Mutational analysis of a minibinder against a bacterial cupin

The surface that the binder covers is made of loops, where aromatic and other nonpolar side chains lie beside several acidic ones. It belongs to a bacterial protein of the quercetin dioxygenase-like cupin family, and the binder is a helical miniprotein of 65 residues. All structures and changes in binding described here come from a computational model that evaluates predicted interfaces, and none is measured.

Target sequence: MPDVATALANVPDHEIEQTSWGRLVWMVSGRLGNSTTMTVGRCYIEPGQHNPRHYHPNCDEVLHVLRGTIEHSFDDDSVRMSAGDTISIPQGVFHNARNVGPDTAVFVISFSSADRQVVGED

Starting binder sequence: NKELLRQARALIREVALGMHNGSPLEKQITKEVMTAKKAVKKLGTQEALEALKKVAADGIAKLQQ

This is the structural model for those sequences.
């Protein structure tokens, strides 16, 4: 049954995915047990770094920038995004983010599946 | 060749639009499509693109049954 105390996401340390370029903090997902339909996380990319190009075969993604400036690729195009900007990334579109600013870039990522799948371009 | 890779990505997206849950069938089709896409990048030929078109069509048909 719905309960506000359990509805508030508490991110345990084991749901922080460390990477060479930054980190991913998972807040809502099927794995966490707090959604059957969505995944929501926060992504941190260090200055000059980027995550690998990839696509999501089973869901759309919405990315909203909280801090910093990124160059976000979208198939063969790209767009500069900063705090307050949002992009909707359709299922099947290759994309990544490169931090082009001097500080850690931080953004919220959300997905239309509780079990987001990732396919690397390479 | 940029144009061949653009067409390859369009085919990947077309296949992905039939997916929603990450089932074993969806994962297998994705694997087949990505193998064929990598061949397009490596060979750079229209023949490789035609092979990808067939893999994509077969995958879409399986997803629609």
């Amino acid at each position: 049954m719905p309960d506000v105390a359990t509805a508030l996401a508490n991110v345990p340390d084991h749901e922080i995915e460390q990477t060479s370029w930054g980190r991913l903090v998972w807040m809502v997902s099927g794995r966490l047990g707090n959604s059957t339909t969505m995944t929501v996380g926060r992504c941190y990319i260090e200055p000059g770094q980027h995550n690998p190009r990839h696509y999501h075969p089973n869901c759309d993604e919405v990315l909203h920038v909280l801090r910093g400036t990124i160059e976000h690729s979208f198939d063969d195009d790209s767009v500069r995004m900063s705090a307050g900007d949002t992009i909707s990334i359709p299922q099947g579109v290759f994309h990544n983010a490169r931090n082009v600013g001097p500080d850690t870039a931080v953004f919220v990522i959300s997905f239309s599946s509780a079990d987001r799948q990732v396919v690397g371009e390479d | 060749n940029k144009e061949l890779l653009r067409q390859a990505r369009a085919l990947i997206r077309e296949v992905a639009l039939g997916m929603h849950n990450g089932s074993p069938l969806e994962k297998q089709i994705t694997k087949e499509v990505m193998t064929a896409k990598k061949a397009v990048k490596k060979l750079g030929t229209q023949e490789a693109l035609e092979a990808l078109k067939k893999v994509a069509a077969d995958g879409i048909a399986k997803l629609q049954q």

In the starting complex, the binder's first helix and the following loop lie against the target's Tyr55, Pro57, Gln91, Gly92 and Phe94, with a salt bridge to Asp76. The second helix shares Tyr55 and Phe94 and reaches the target's Val119 and Asp122. Every mutation is made in the binder, and each mutant is built from and compared with the incumbent, the best design so far.

The first mutant combines Ile12 to His with Ala16 to Leu and is predicted to bind much more weakly. In the incumbent's first helix, Ile12 rests on the target's Tyr55 and Phe94, while Ala16 sits against Pro57 and hydrogen-bonds through its backbone to Gln91. The mutant cannot be placed reliably on the target. A polar ring may suit the aromatic patch poorly, or leucine may crowd the proline.

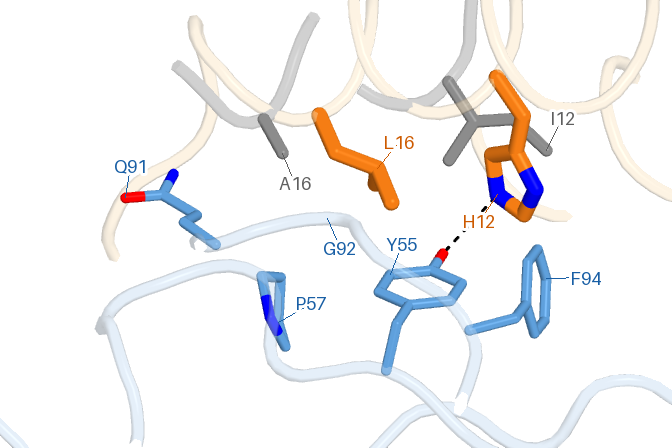
Ile12 to His and Ala16 to Leu near the target's Tyr55, Pro57, Gln91 and Phe94, with old side chains in gray, new ones in orange and target residues in blue. Here and below, any dashes link polar atoms that lie close in one sampled model; the text follows the consensus of the predictions, so the two can differ.

His20 to Ser together with Thr30 to His is computed to be strongly unfavorable. His20, in the loop, only grazes the target's Asn58 and Ser113, whereas Thr30, in the second helix, lies against Val119. No dependable binding mode emerges, but the closer contact at position 30 makes the bulky histidine the likelier cause.

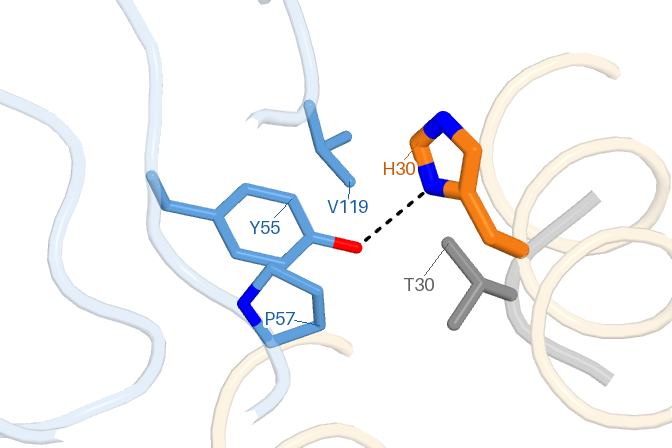
Thr30 to His, with the target's Tyr55, Pro57 and Val119.

Changing Lys38 to Leu and Lys41 to Tyr is predicted to be very harmful. Both lysines face the target's acidic end from the second helix, Lys38 brushing Glu121 and Asp122 and Lys41 forming a salt bridge with Asp122. The mutant's position is uncertain, and removing two positive charges here plausibly accounts for the loss.

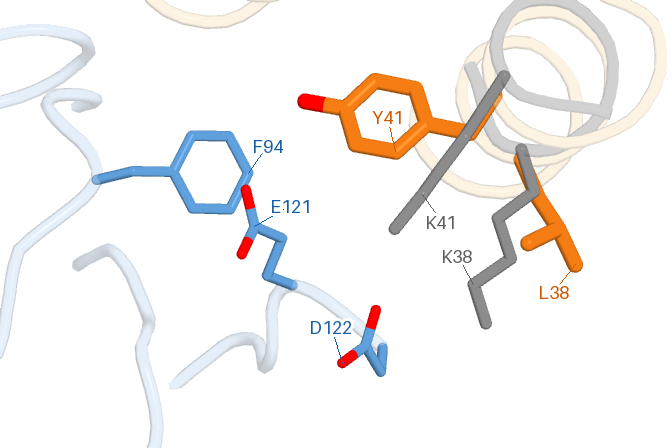
Lys38 to Leu and Lys41 to Tyr, with the target's Phe94, Glu121 and Asp122.

With Arg9 to His alone, the design is predicted to bind more weakly. This first-helix arginine lies close to the like charge of the target's Arg53, but it also pairs with Asp76 and leans on Phe94. Histidine is shorter and mostly uncharged, so it probably cannot keep the salt bridge, although the modelled complex is too uncertain to show this.

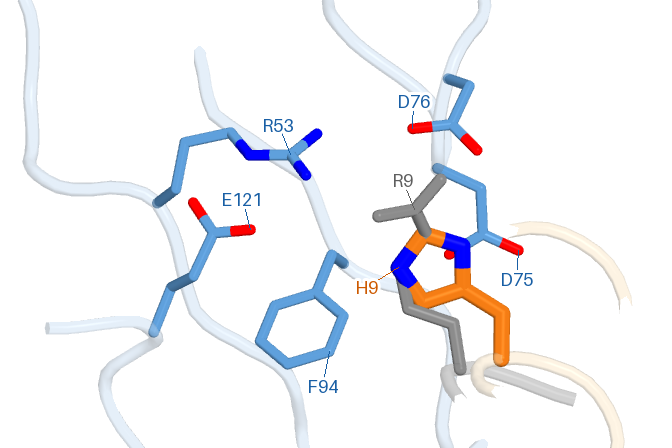
Arg9 to His, with the target's Arg53, Asp75, Asp76 and Phe94.

The pairing of Ala16 to Ile with Met34 to Tyr is computed to be highly unfavorable. Ala16 fits against the target's Pro57, and Met34 stretches from the second helix across Tyr55, Phe94 and Val119. Both replacements add bulk where the proteins already meet, so either could explain why the model finds no convincing arrangement.

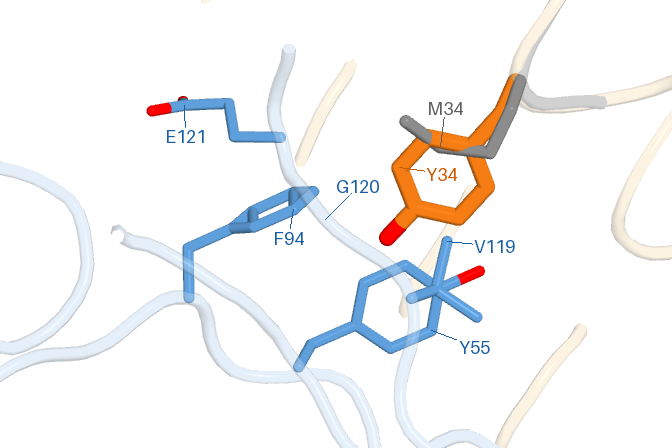
Met34 to Tyr, laid onto the earlier design's pose, with the target's Tyr55, Phe94 and Val119.

Thr30 to Val with Glu47 to Ala is predicted to bind far more weakly. Valine has nearly the shape of threonine and might be expected to keep its contact with the target's Val119, while Glu47, in the third helix, has no lasting contact to lose. Even so, the mutant has no well-defined placement, and the contacts do not explain why.

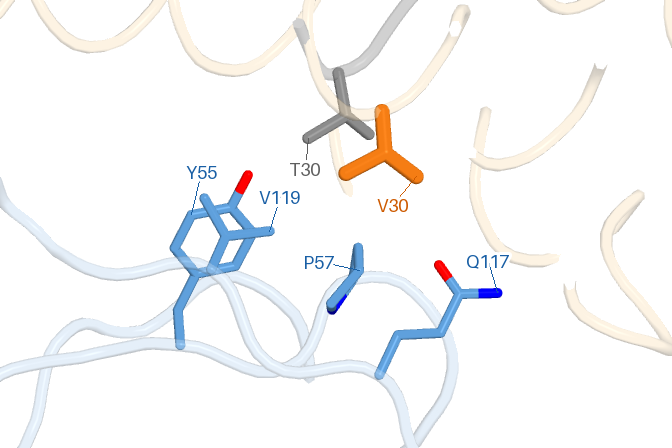
Thr30 to Val, with the target's Tyr55, Pro57, Gln117 and Val119.

Combining His20 to Ser with Lys37 to Tyr is predicted to be helpful, and this mutant becomes the incumbent. Like the histidine, Ser20 is only marginally in touch with the target's Asn58 and Ser113. In the second helix, Lys37 scarcely reached the target's Glu121, but Tyr37 lies against both Phe94 and Glu121 and hydrogen-bonds to the latter. A ring bearing a hydroxyl suits a spot where aromatic and acidic surfaces meet, so tyrosine probably supplies the gain, though the pair does not isolate it.

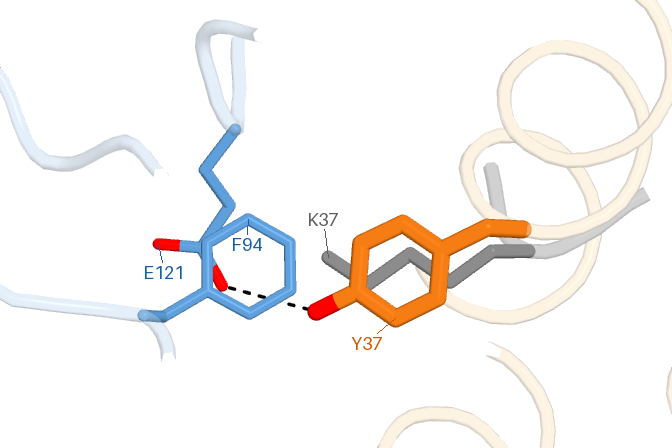
Lys37 to Tyr, with the target's Phe94 and Glu121.

Met34 to Ile is computed to be favorable and is carried forward. Of methionine's partners on the target, Tyr55, Phe94 and Val119, isoleucine keeps only Val119 in this model. Elsewhere, however, the binder's Arg9 gains contact with the target's Asp75, Ile12 with Gly92, and Thr30 with Pro57. The compact, branched side chain may let both helices settle more closely onto the surface.

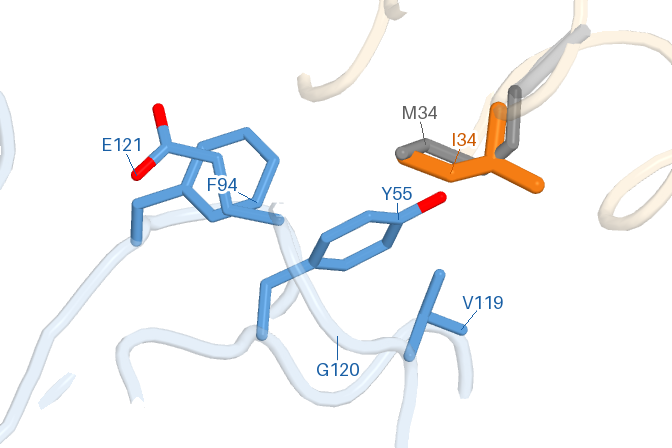
Met34 to Ile, with the target's Tyr55, Phe94 and Val119.

A mutant carrying Glu26 to Thr and Lys38 to Asn is predicted to bind much more weakly. Glu26, in the second helix, hardly meets the target's Asn58, whereas Lys38 now lies against Asp122. The new complex is poorly determined, but a short, neutral asparagine would lack both the reach and the charge of lysine.

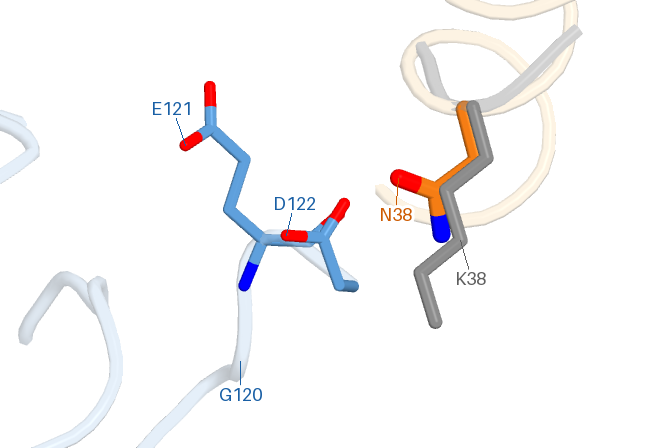
Lys38 to Asn, laid onto the earlier design's pose, with the target's Gly120, Glu121 and Asp122.

On its own, Ile34 to Thr is predicted to be very harmful. Threonine keeps the contact with the target's Val119 and even adds a hydrogen bond to Tyr55. Meanwhile, the binder's Thr30 loses Val119, and Met19 and Ser20 lose a contact and a backbone hydrogen bond that they had formed with the target's Asn58. The new bond apparently cannot make up for a smaller, more polar side chain in a nonpolar site.

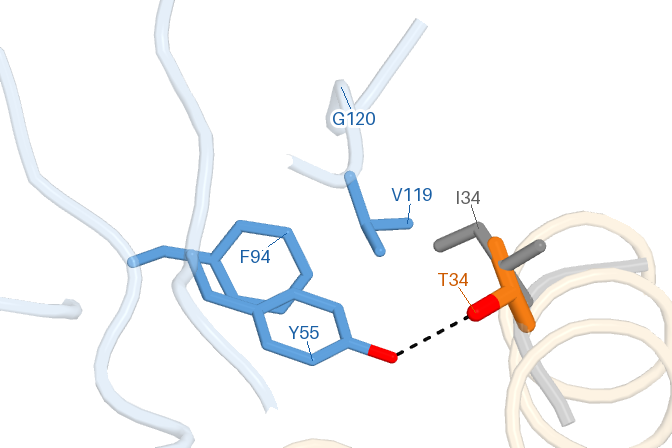
Ile34 to Thr, with the target's Tyr55, Phe94 and Val119.

Leu17 to Arg with Ser20 to Asn is predicted to be harmless but brings no gain, so the incumbent stays. Position 17, in the first helix, only skims the target's Gln91 with either side chain. Asn20 gives up the backbone hydrogen bond to the target's Asn58, and the binder's Met19 also loses touch with that residue, which suggests that these peripheral contacts are dispensable.

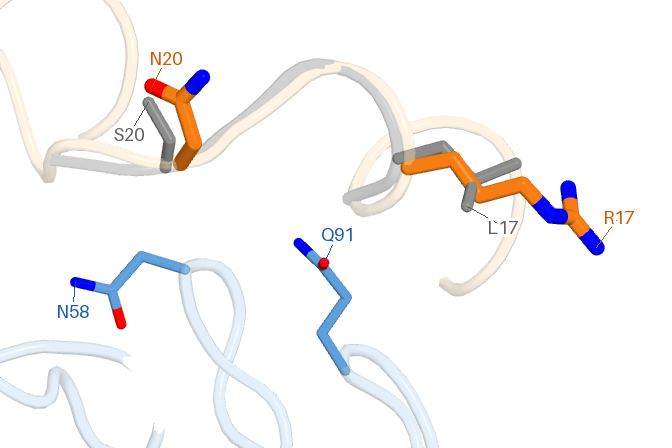
Leu17 to Arg and Ser20 to Asn, with the target's Asn58 and Gln91.

Introducing Thr30 to Phe and Lys41 to Tyr is computed to be strongly unfavorable. In the incumbent, Thr30 sits against the target's Pro57 and Val119, and Lys41 forms salt bridges with both Glu121 and Asp122. The model cannot settle on a placement for the mutant, whether from crowding at position 30, lost charge at position 41, or both.

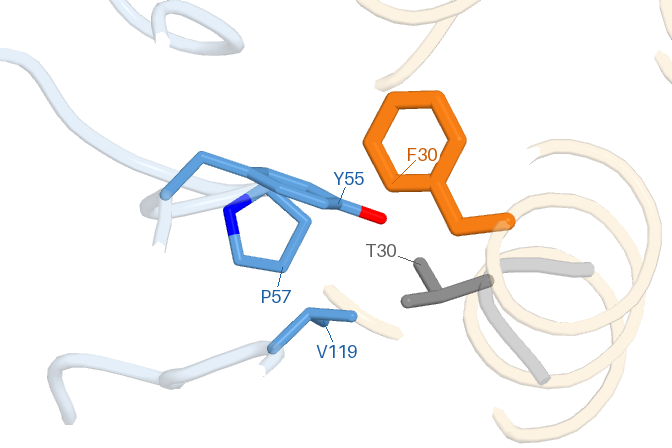
Thr30 to Phe, with the target's Tyr55, Pro57 and Val119.

When Arg9 to Lys accompanies Lys38 to Ala, the design is predicted to bind far more weakly. Lys9 preserves the salt bridge with the target's Asp76 and the contact with Phe94, but no longer touches Asp75. Ala38 loses Asp122 and finds no other steady partner. The binder's Tyr37 also stops resting against Glu121, and Ser20 loses its bond to Asn58. Both ends of the interface change, so neither mutation can be singled out.

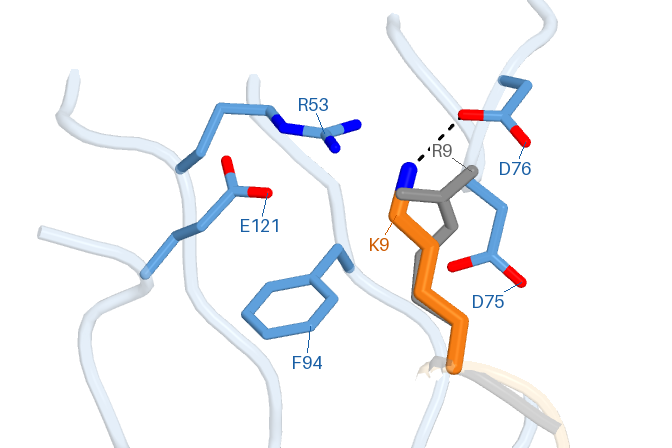
Arg9 to Lys, with the target's Arg53, Asp75, Asp76 and Phe94.

The single mutation Tyr37 to Ser is predicted to be very harmful, leaving no trustworthy model of the complex. Serine retains a hydroxyl but is presumably too short to reach the target's Glu121, and it has no ring to cover Phe94. This supports the view that tyrosine drove the earlier improvement.

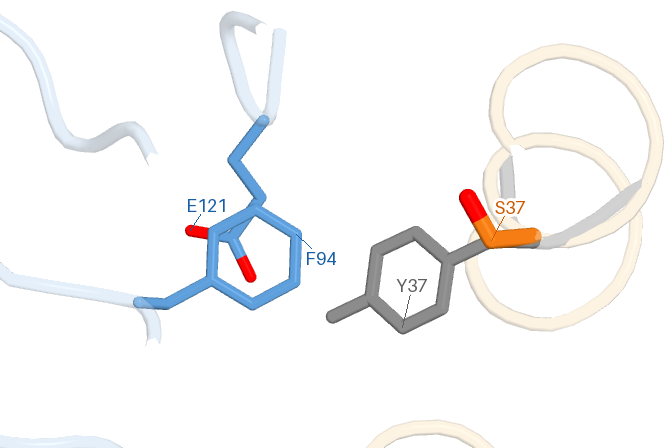
Tyr37 to Ser, laid onto the earlier design's pose, with the target's Phe94 and Glu121.

Met19 to Pro is computed to be highly unfavorable. From the binder's loop, Met19 touches the target's Pro57 and Asn58 and makes a backbone hydrogen bond to Gln91. Proline removes the long side chain and the amide hydrogen and restricts the backbone, any of which could leave the binder without a clear docking position, as happens here.

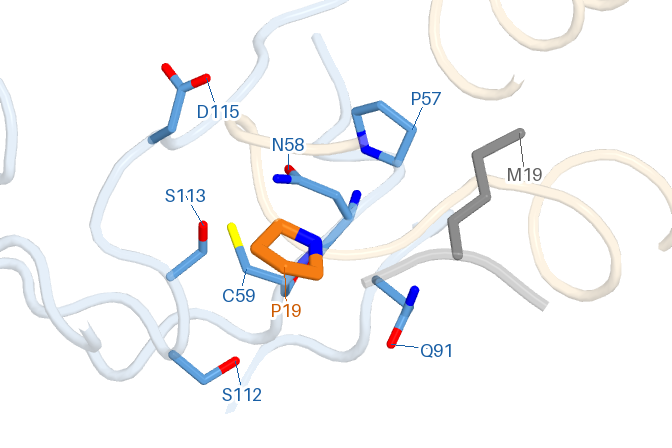
Met19 to Pro, laid onto the earlier design's pose, with target residues including Pro57, Asn58 and Gln91.

The combination of Ser20 to Asn and Ile34 to Leu is predicted to bind much more weakly. Asn20 makes backbone hydrogen bonds to the target's Asn58 and Ser113, and Leu34 still meets Val119. The binder's Arg13 gains contact with Pro90 but loses a salt bridge to Asp75, and Tyr37 no longer lies against Glu121. Since Asn20 was tolerated in another pairing, leucine is the likelier cause, suggesting that shape matters at position 34 as well as hydrophobicity.

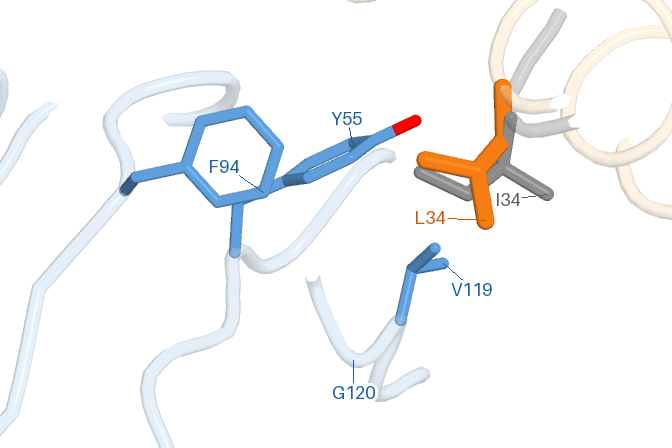
Ile34 to Leu, with the target's Tyr55, Phe94 and Val119.

With Lys38 to Arg and Lys41 to Arg, the design is predicted to bind more tightly and becomes the incumbent. Arg38 keeps lysine's contact with the target's Asp122 and adds hydrogen bonds to the backbone of Gly120, Glu121 and Asp122. Arg41 maintains the salt bridges to Glu121 and Asp122, while the binder's Met19 and Ser20 lose their contacts with Asn58. Arginine's several hydrogen-bond donors suit an exposed stretch of backbone, which points to position 38, although neither mutation is tested alone.

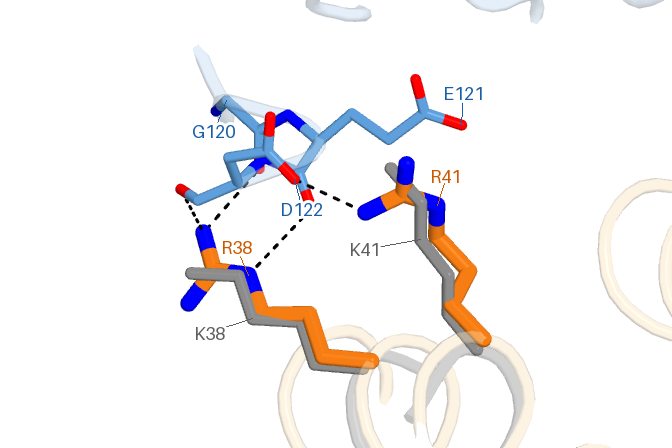
Lys38 to Arg and Lys41 to Arg, with the target's Gly120, Glu121 and Asp122.

Thr30 to Ile alongside Arg38 to Asn is predicted to be very harmful. Ile30 touches the target's Pro57 but not Val119, and Asn38 trades all of arginine's contacts for a hydrogen bond to Tyr55. The binder's Arg9 leaves the target's Phe94 and Arg53, and Met19 loses its bond to Gln91. Such widespread changes suggest that the whole binder has shifted.

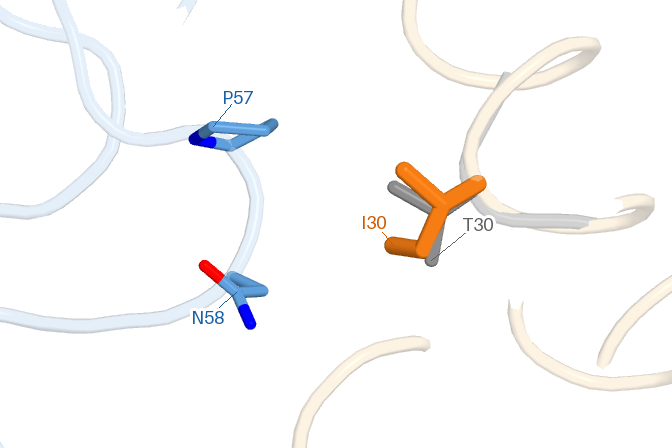
Thr30 to Ile, with the old binder laid onto the new pose and the target's Pro57 and Asn58 drawn.

The best design overall carries His20 to Ser, Met34 to Ile, Lys37 to Tyr, Lys38 to Arg and Lys41 to Arg. It is predicted to bind far more tightly than the starting design, and its interface is modelled with confidence.

Final binder sequence: NKELLRQARALIREVALGMSNGSPLEKQITKEVITAYRAVRKLGTQEALEALKKVAADGIAKLQQ

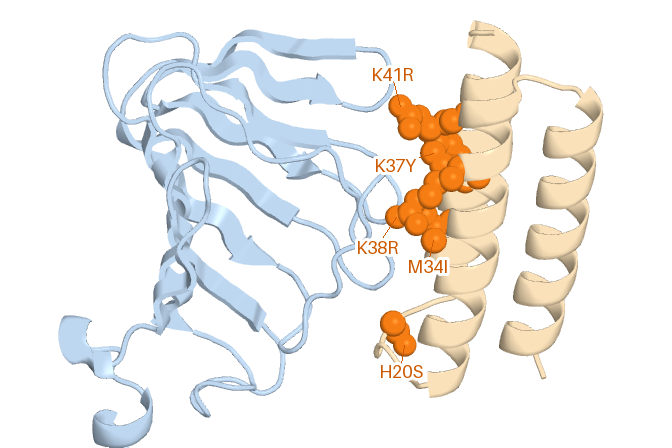
The final complex, with the target in pale blue, the binder in pale orange and side chains that differ from the start as orange spheres.

For this target, the predictions favor a nonpolar center flanked by positive charge. At the center, the binder's Ile12 covers the target's Tyr55 and Phe94, and a branched, hydrophobic Ile34 meets Phe94 and Val119 in the final model. Tyr37 links that patch to the target's Glu121. On one flank, the binder's Arg9 pairs with Asp75 and Asp76, and on the other, Arg38 and Arg41 hold the backbone and carboxylates of the target's Gly120 to Asp122. A small Ala16, the loop's Met19 and a compact Thr30 surround the target's Pro57, while binder positions 17 and 20 appear more permissive.

The predictions argue most directly against histidine at binder position 9, proline at 19, threonine at 34 and serine at 37. On the weaker evidence of paired mutations, they also discourage a polar residue at 12, added bulk at 16, replacement of Thr30, leucine or tyrosine at 34, and loss of positive charge at 38 or 41.